Researcher: The target is threonylcarbamoyl-AMP synthase from Gammaproteobacteria.

Target sequence: MKLLSYDEAAFALQNGEVIAYPTEGVYGLAADATNQSAVERLLAMKQRASSKGFIVMSASLEKLGSLIEPLNAAERTEVLESYRGGFRYTWIVPAKESVPHYLRGDFSTLAIRVTNHPDALALCERMPVGVVSTSANLHQEAPLMSPEAIIEVFGANIAGVMVGETGGLSSPTRIVNLKTKAVIRA

Starting minibinder: SDEDLEEELVFIARAIGEAIKEARGNPALVEAFRRAKERVEEIFERSGDLAEEVRELREALEEFERRIRQ

Folding the sequences together gives this model.
């Protein structure tokens, strides 16, 4: 079993590899958001049909600045304060036109998360922008709950599993469009 | 909850926002889409079975989106 330190995980990502890592919810799979071939390999591992539901996770809105349109002060506060509650927030925000299709597809938006989970944050602080993140499961299967299970299923295709602990399985997610304020799974 | 469902909901949320943006210059289309979205949310609240309901919601939104684009 290959466990990665924060530095080893960031190095693997920056070299175009995929890793597994703990998140606020379950284990996720991550690829460097700026590496098209890495993102495409990650999505291929997930067997396609659900691949457009991924998020871009980062340590800060500033690091996401090359991908998203600027947020005004009230919007920044709303996004950052959402992470102080007990809910996991995914924000749908306007993407810059320059963002390539492998990230935004045909949409004008990106789904983002600014993580405050200690292990995920430590990873994302080491990345220049952030990571494409999706759950660590094969399509239509339950999330894998341990590094051992993740290695059994994905081991040939990932550099390893980063150290840390997941936040839990059952936390509800709120998905909010920043501009329209529409909320799903409130 | 099902992590596959979360990812489907992220896709649906982006699709709804995109449909509203495309219909922005046509108030009748924006209103039609808002009513369709409300009906989708009502189905969501009544059933309680998120996996099957998410698939139905996705299909309905995709069909509505195709209609807006014609």
């Amino acid at each position: 079993m290959k466990l990665l330190s924060y530095d080893e995980a960031a190095f693997a990502l920056q070299n175009g590899e995929v890793i597994a890592y703990p998140t606020e919810g379950v284990y996720g799979l991550a690829a460097d958001a700026t590496n098209q071939s890495a993102v495409e390999r990650l999505l291929a591992m997930k067997q396609r049909a659900s691949s457009k539901g991924f998020i871009v996770m980062s340590a800060s809105l500033e690091k996401l600045g090359s991908l998203i349109e600027p947020l005004n002060a009230a919007e920044r506060t709303e996004v950052l304060e959402s992470y102080r509650g007990g809910f996991r927030y995914t924000w749908i925000v306007p993407a810059k036109e320059s963002v390539p299709h492998y990230l935004r597809g045909d949409f004008s938006t990106l789904a983002i998360r600014v993580t405050n989970h200690p292990d995920a944050l430590a990873l994302c602080e080491r990345m220049p922008v952030g990571v494409v993140s999706t759950s660590a499961n094969l399509h239509q299967e339950a999330p894998l709950m341990s590094p051992e299970a993740i290695i059994e299923v994905f081991g040939a295709n990932i550099a390893g599993v980063m150290v840390g602990e997941t936040g839990g399985l059952s936390s509800p997610t709120r998905i909010v469009n920043l501009k329209t304020k529409a909320v799903i799974r409130a | 909850s099902d992590e596959d469902l979360e990812e489907e909901l992220v896709f649906i949320a982006r699709a709804i926002g995109e449909a509203i943006k495309e219909a922005r210059g046509n108030p009748a289309l924006v209103e039609a889409f808002r009513r369709a979205k409300e009906r989708v949310e009502e189905i969501f609240e009544r059933s309680g079975d998120l996996a099957e309901e998410v698939r139905e919601l996705r299909e309905a939104l995709e069909e509505f989106e195709r209609r807006i684009r014609q």

Modeller: However plausible, all structures and binding effects here are predicted, not measured.

Researcher: Should the binder with p.Ala13Trp and p.Phe44Glu bind worse than the starting design?

Modeller: No, it should bind about the same, so the start remains the incumbent. On the binder's first helix, Ala13 only grazes the target, whereas tryptophan rests against target Ile175, Ile184 and Arg185. The pose shifts, however, and binder Leu9 leaves target Ile184, possibly offsetting that gain.

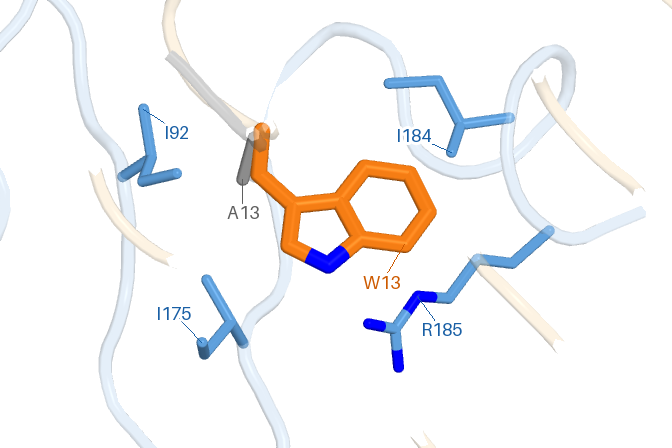
The p.Ala13Trp swap, with the old side chain gray, the new one orange, and target Ile92, Ile175, Ile184 and Arg185 blue. Each close-up shows one of several predicted models, with close polar atoms joined by dashes; the text goes by what most predictions agree on, which may be fewer bonds.

Researcher: Do p.Glu6Gln, p.Glu7Ser and p.Ile12Tyr weaken or strengthen the grip?

Modeller: They weaken the predicted grip, leaving no reliable pose. Binder Glu6 normally forms salt bridges with target Arg88 and Arg113, while binder Glu7 hydrogen-bonds to target Thr134 and Ser135. Losing these carboxylates may be the cost.

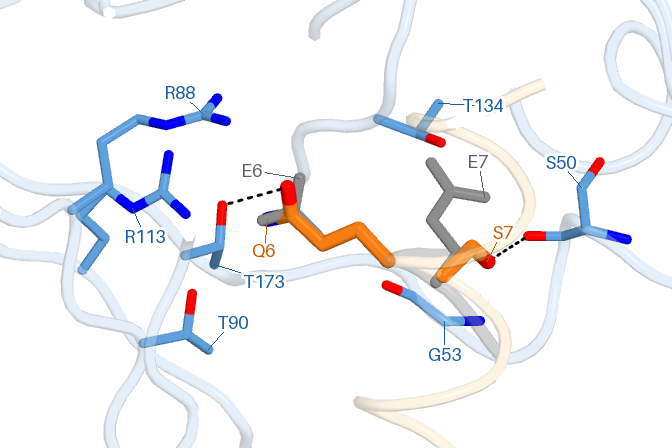
The p.Glu7Ser and p.Glu6Gln swaps beside target Arg88, Arg113 and Thr134.

Researcher: Can p.Leu9Phe, p.Val10Ile and p.Arg46Gly be regarded as beneficial?

Modeller: No, they are predicted to be detrimental, and the binder's placement becomes uncertain. Its Leu9 normally meets target Ile184, and its Val10 meets target Gly53 and Ile175. Larger residues might crowd there, or glycine might loosen the second helix.

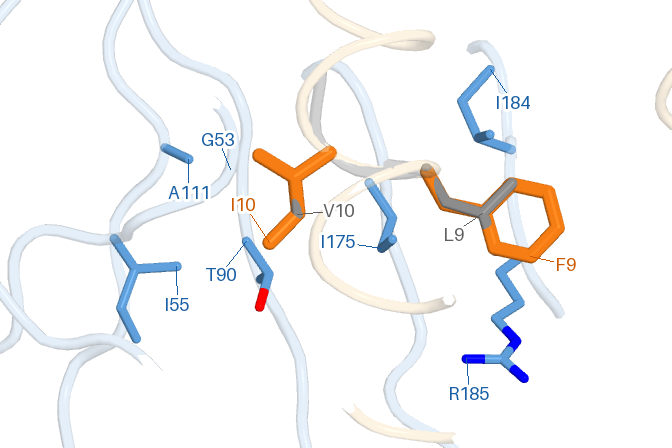
The p.Val10Ile and p.Leu9Phe swaps near target Gly53, Ile175 and Ile184.

Researcher: Should p.Phe11Tyr bind worse than the incumbent?

Modeller: No, predicted binding is about the same, and the swap is dropped. Either ring lies against target Lys52 and Phe107, so the hydroxyl seems to add little.

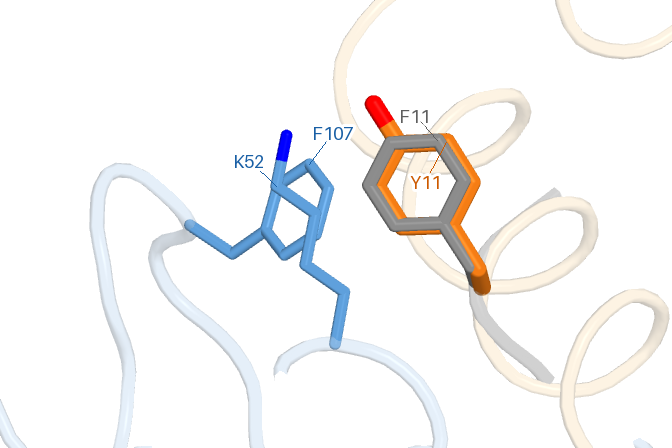
The p.Phe11Tyr swap beside target Lys52 and Phe107.

Researcher: Do p.Asp4Glu, p.Arg14Asn and p.Arg24Glu loosen or tighten the grip?

Modeller: They are expected to loosen it, and no dependable pose emerges. Binder Arg14 lies along target Ile92 and Phe107 and hydrogen-bonds to the target backbone at Arg104 and Thr109, a reach asparagine probably lacks. Lengthening binder Asp4 could also disturb its bonds to target Asn137 and Gln140.

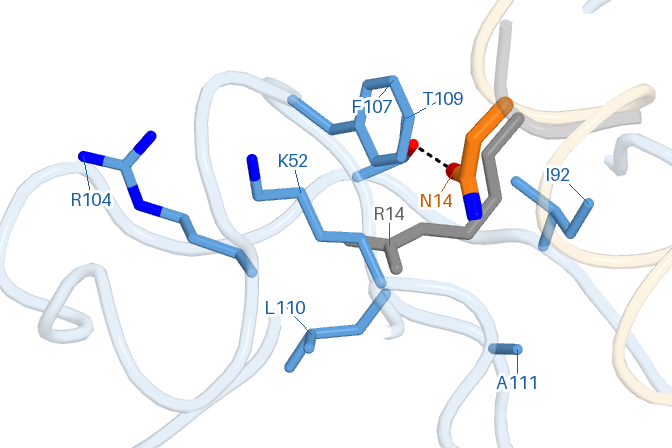
The p.Arg14Asn swap among target Ile92, Arg104, Phe107 and Thr109.

Researcher: Are p.Leu5Asp and p.Glu53Gln beneficial for engagement?

Modeller: Yes, predicted binding improves, and both join the incumbent. Binder position 5 has no lasting contact either way, while Gln53, on the third helix, just brushes target Arg185 and Ala186. These contacts do not explain the gain.

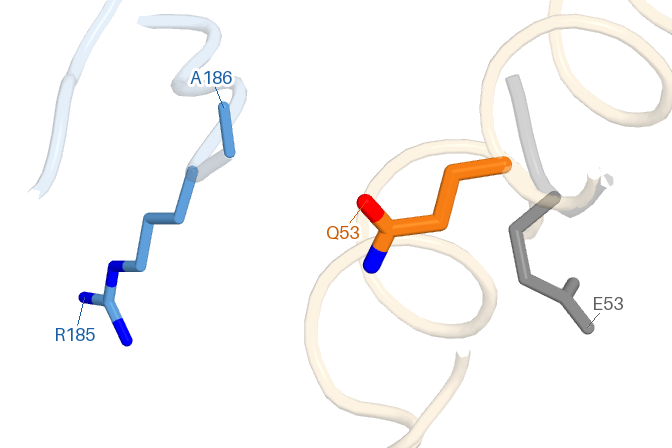
The p.Glu53Gln swap near target Arg185 and Ala186, with the old binder overlaid on the new pose.

Researcher: Should p.Glu7Asn bind worse than this incumbent?

Modeller: Yes, far worse by prediction, with no trustworthy pose. Binder Glu7 forms a salt bridge with target Arg48 and a hydrogen bond with target Thr134. Asparagine is shorter and neutral, so this lone swap suggests that reach, charge or both matter.

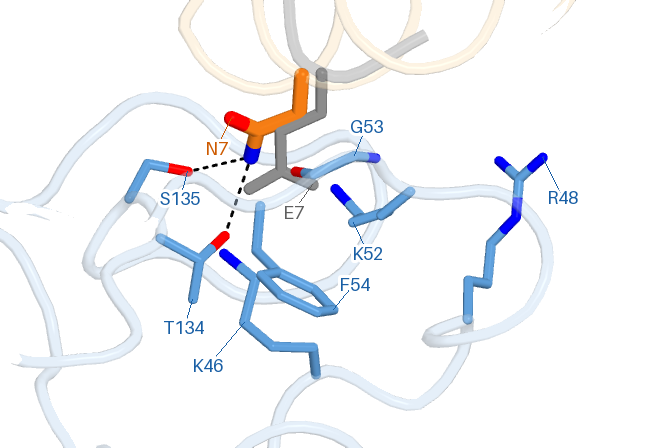
The p.Glu7Asn swap among target Arg48, Gly53, Phe54 and Thr134.

Researcher: Do p.Ala15Met, p.Phe44Trp and p.Leu50Pro weaken or strengthen the hold?

Modeller: They weaken the modelled hold. Methionine keeps alanine's contact with target Phe107, but tryptophan loses target Val183 and proline loses target Ala186. Proline may also distort the third helix, though this trial isolates no cause.

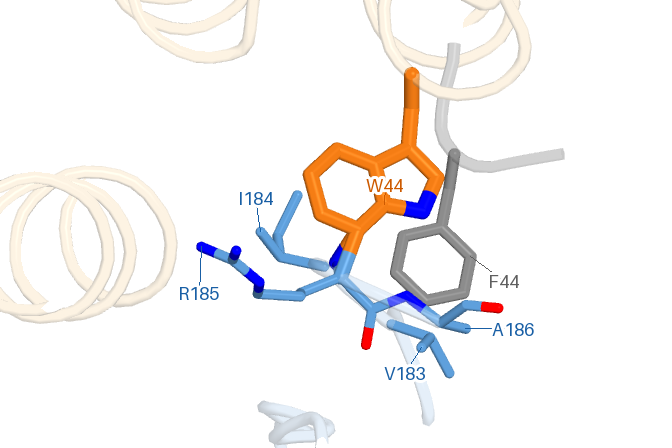
The p.Phe44Trp swap beside target Val183, Ile184 and Arg185.

Researcher: Do p.Leu9Asp, p.Ala13Gly and p.Glu18Pro benefit engagement?

Modeller: No, they are predicted to be highly detrimental, and the pose is unresolved. Aspartate puts charge where leucine meets target Ile184, and proline removes the glutamate bonded to target Ser108. Glycine and proline probably also destabilize the first helix.

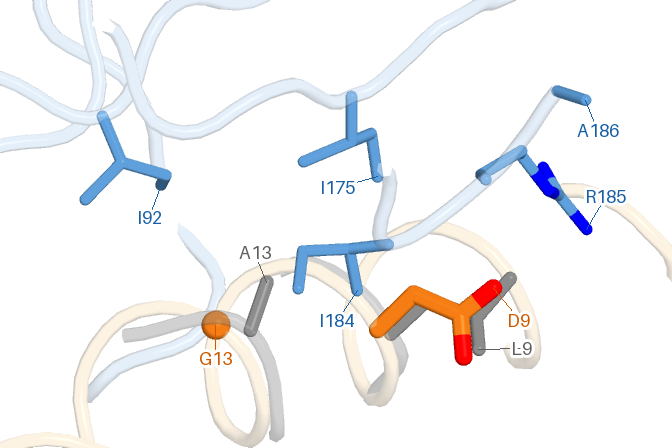
The p.Leu9Asp and p.Ala13Gly swaps near target Ile92, Ile175 and Ile184.

Researcher: Should the variant with p.Ala13Met, p.Lys37Ile and p.Glu45Arg bind worse?

Modeller: No, it is predicted to bind better, and all three carry forward. Where alanine hardly reaches, methionine settles against the target's strand residues Ile175, Ala182, Val183 and Ile184. A flexible, nonpolar chain plausibly suits that patch. The other swaps make no lasting contact but could still contribute.

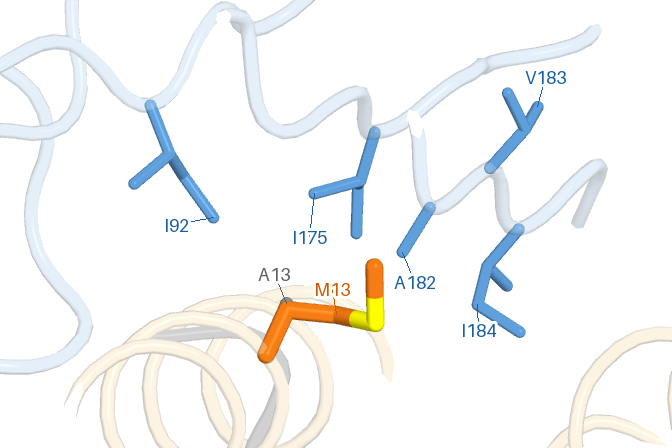
The p.Ala13Met swap beside target Ile175, Ala182, Val183 and Ile184.

Researcher: Do p.Glu6Asp and p.Glu18Met weaken or strengthen the grip?

Modeller: They greatly weaken the predicted grip. Aspartate still meets target Thr173 but loses the salt bridge to target Arg88, suggesting that charge needs sufficient reach. Methionine stays against target Phe107 but forfeits the hydrogen bonds to target Ser108. Either loss could dominate.

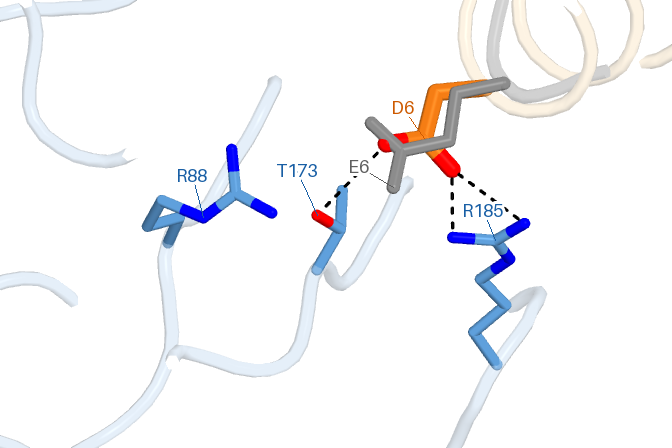
The p.Glu6Asp swap with target Arg88, Thr173 and Arg185.

Researcher: Can p.Phe44Gly be regarded as beneficial?

Modeller: Yes, the predicted benefit is large, and it is kept. In the incumbent, Phe44 has no lasting contact, and glycine only skims target Ile184 and Arg185. However, binder Ile37 now meets target Ala182, and binder Val40 meets target Ile184. Removing the ring may let the second helix settle closer.

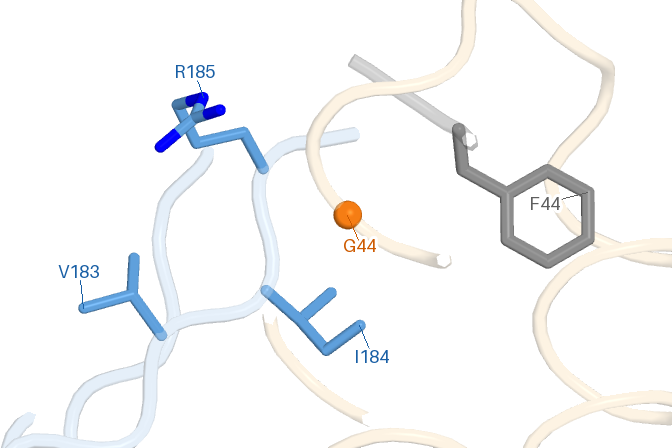
The p.Phe44Gly swap near target Val183, Ile184 and Arg185, with the old binder overlaid on the new pose.

Researcher: On this background, should p.Phe11Tyr bind worse?

Modeller: No, computed binding is about the same, so phenylalanine stays. Tyrosine again preserves the contacts with target Lys52 and Phe107.

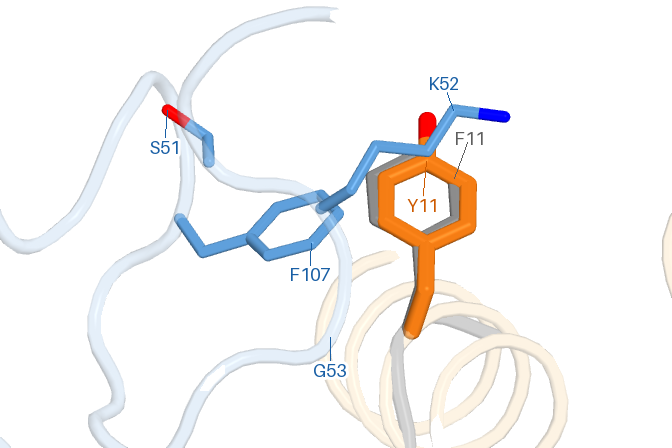
The p.Phe11Tyr swap with target Ser51, Lys52, Gly53 and Phe107.

Researcher: Do p.Glu7Tyr, p.Ile37Thr and p.Leu57Phe loosen or tighten the hold?

Modeller: They loosen the predicted hold. Tyrosine occupies glutamate's site without its salt bridge to target Arg48 or hydrogen bonds to target Thr134 and Ser135. The other swapped positions keep their partners, making those lost polar bonds the likeliest cause.

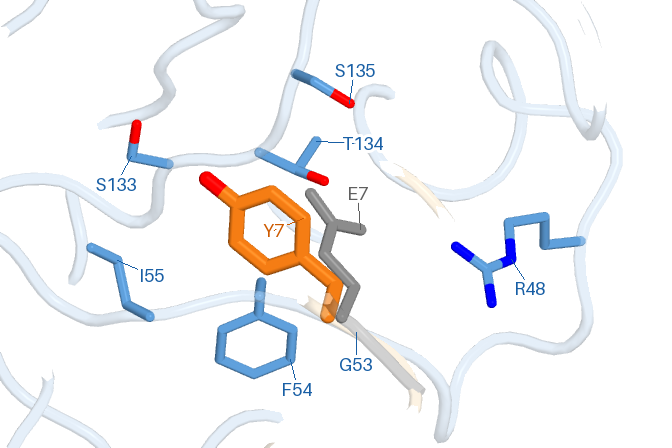
The p.Glu7Tyr swap among target Arg48, Phe54, Thr134 and Ser135.

Researcher: Are p.Leu9Phe and p.Leu50Tyr beneficial?

Modeller: No, they are computed to be highly detrimental. Phenylalanine keeps target Ile175 and adds target Ile184, while tyrosine keeps target Ala186. Binder Ile43 loses target Ile184, but the contacts do not explain so large a drop.

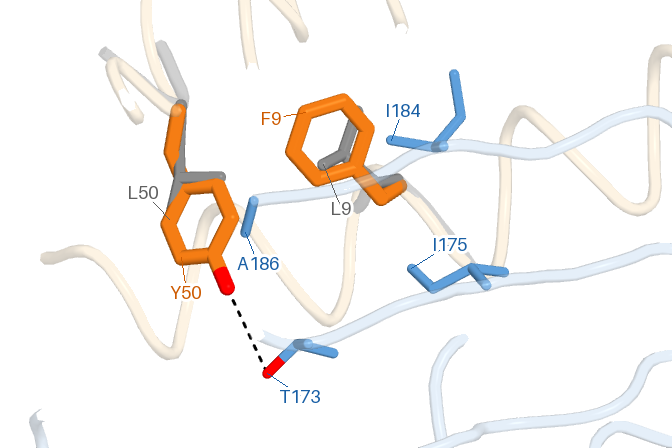
The p.Leu9Phe and p.Leu50Tyr swaps near target Ile175, Ile184 and Ala186.

Researcher: Should the variant with p.Glu3Ser, p.Met13Ile and p.Arg14Glu bind worse?

Modeller: Yes, it is predicted to trail the incumbent. Serine scarcely reaches target Val26 and Pro143, and isoleucine gives up target Ala182 and Val183. Binder Glu14 gains a salt bridge to target Lys52 but loses arginine's hydrogen bonds to the target backbone, perhaps a poor trade.

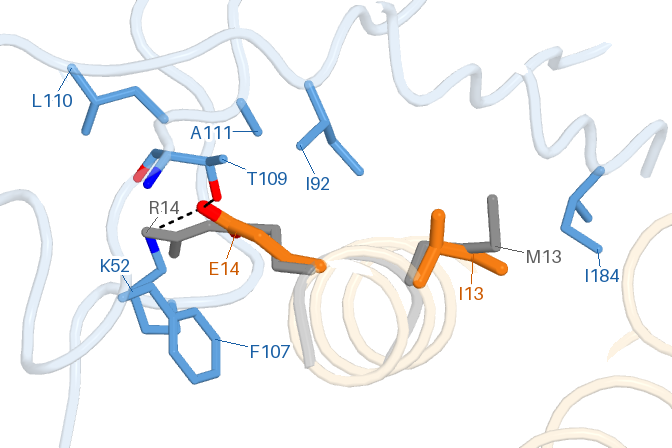
The p.Arg14Glu and p.Met13Ile swaps among target Lys52, Ile92, Thr109 and Ile184.

Researcher: Do p.Val10Leu, p.Val40Leu and p.Gly44Thr weaken or strengthen the grip?

Modeller: Neither, the predicted grip is essentially unchanged, and the incumbent stands. Binder Leu10 trades target Gly53 for target Thr90, Ile92 and Ala111. Binder Leu40 loses valine's contacts, and threonine only grazes target Ile184. Gains and losses may cancel.

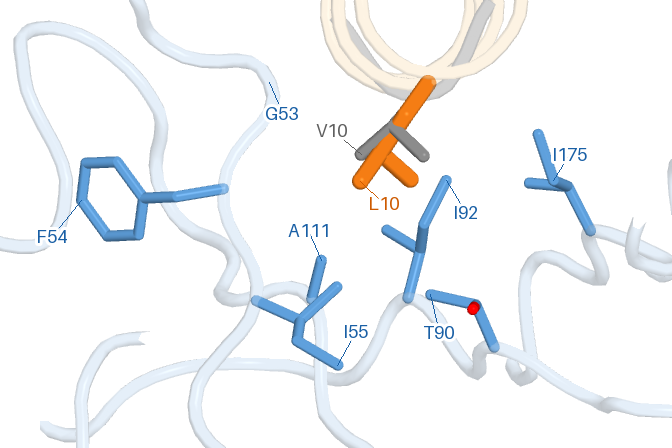
The p.Val10Leu swap among target Gly53, Thr90, Ile92, Ala111 and Ile175.

Researcher: Can p.Phe11Tyr, p.Lys21Gln and p.Gly48Ser be regarded as beneficial?

Modeller: Yes, predicted binding improves, and all are kept. Tyrosine retains the ring's contacts, glutamine drops lysine's bond to target Ser108, and serine sits in a binder loop without lasting contact. The contacts leave the gain unexplained, although tyrosine's neutral trials point toward the other swaps or the combination.

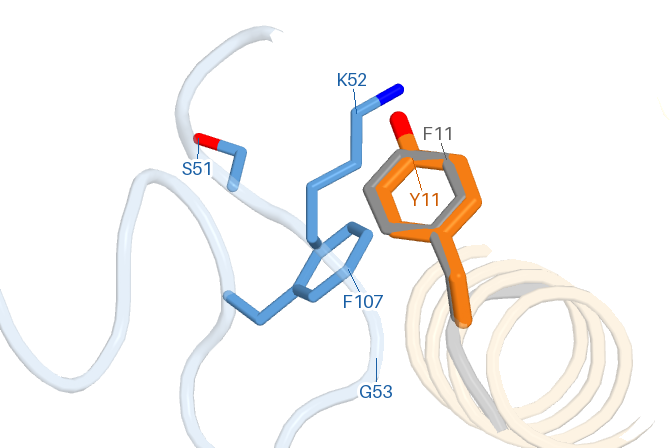
The p.Phe11Tyr swap next to target Lys52 and Phe107.

Researcher: Which design is best overall?

Modeller: This last incumbent, which has a confidently modelled interface and is predicted to bind far better than the start. It carries p.Leu5Asp, p.Phe11Tyr, p.Ala13Met, p.Lys21Gln, p.Lys37Ile, p.Phe44Gly, p.Glu45Arg, p.Gly48Ser and p.Glu53Gln.

Final sequence: SDEDDEEELVYIMRAIGEAIQEARGNPALVEAFRRAIERVEEIGRRSSDLAEQVRELREALEEFERRIRQ

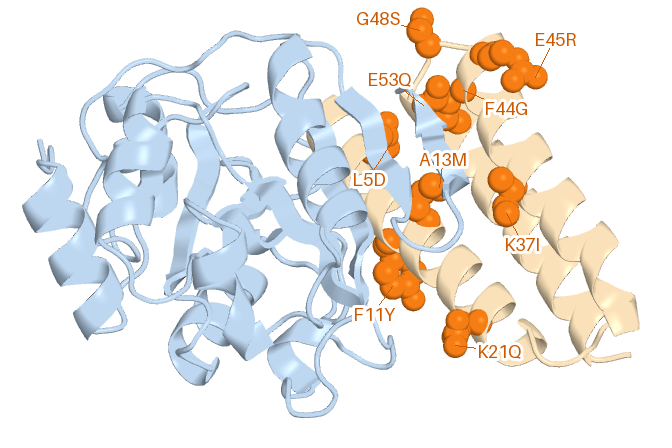
The final complex, with the target pale blue, the binder pale orange, and side chains that differ from the start as orange spheres.

Researcher: What does this target want from a binder?

Modeller: The predictions favor a first helix with long polar side chains. The clearest case is binder Glu7, facing target Thr134 and Ser135. Combined swaps also support binder Glu6 for target Arg88, binder Arg14 for the target backbone, and binder Glu18 for target Ser108.

Among these, they favor valine or leucine at binder position 10, phenylalanine or tyrosine at 11, and methionine at 13, against the target's nonpolar patch around Ile175 and Ile184. A small residue at binder position 44 appears to help the second helix reach the same strands.

They disfavor shortening or neutralizing the polar anchors. Designs with phenylalanine or aspartate at binder position 9, or proline in a helix, also fare worse in prediction, though always alongside other swaps.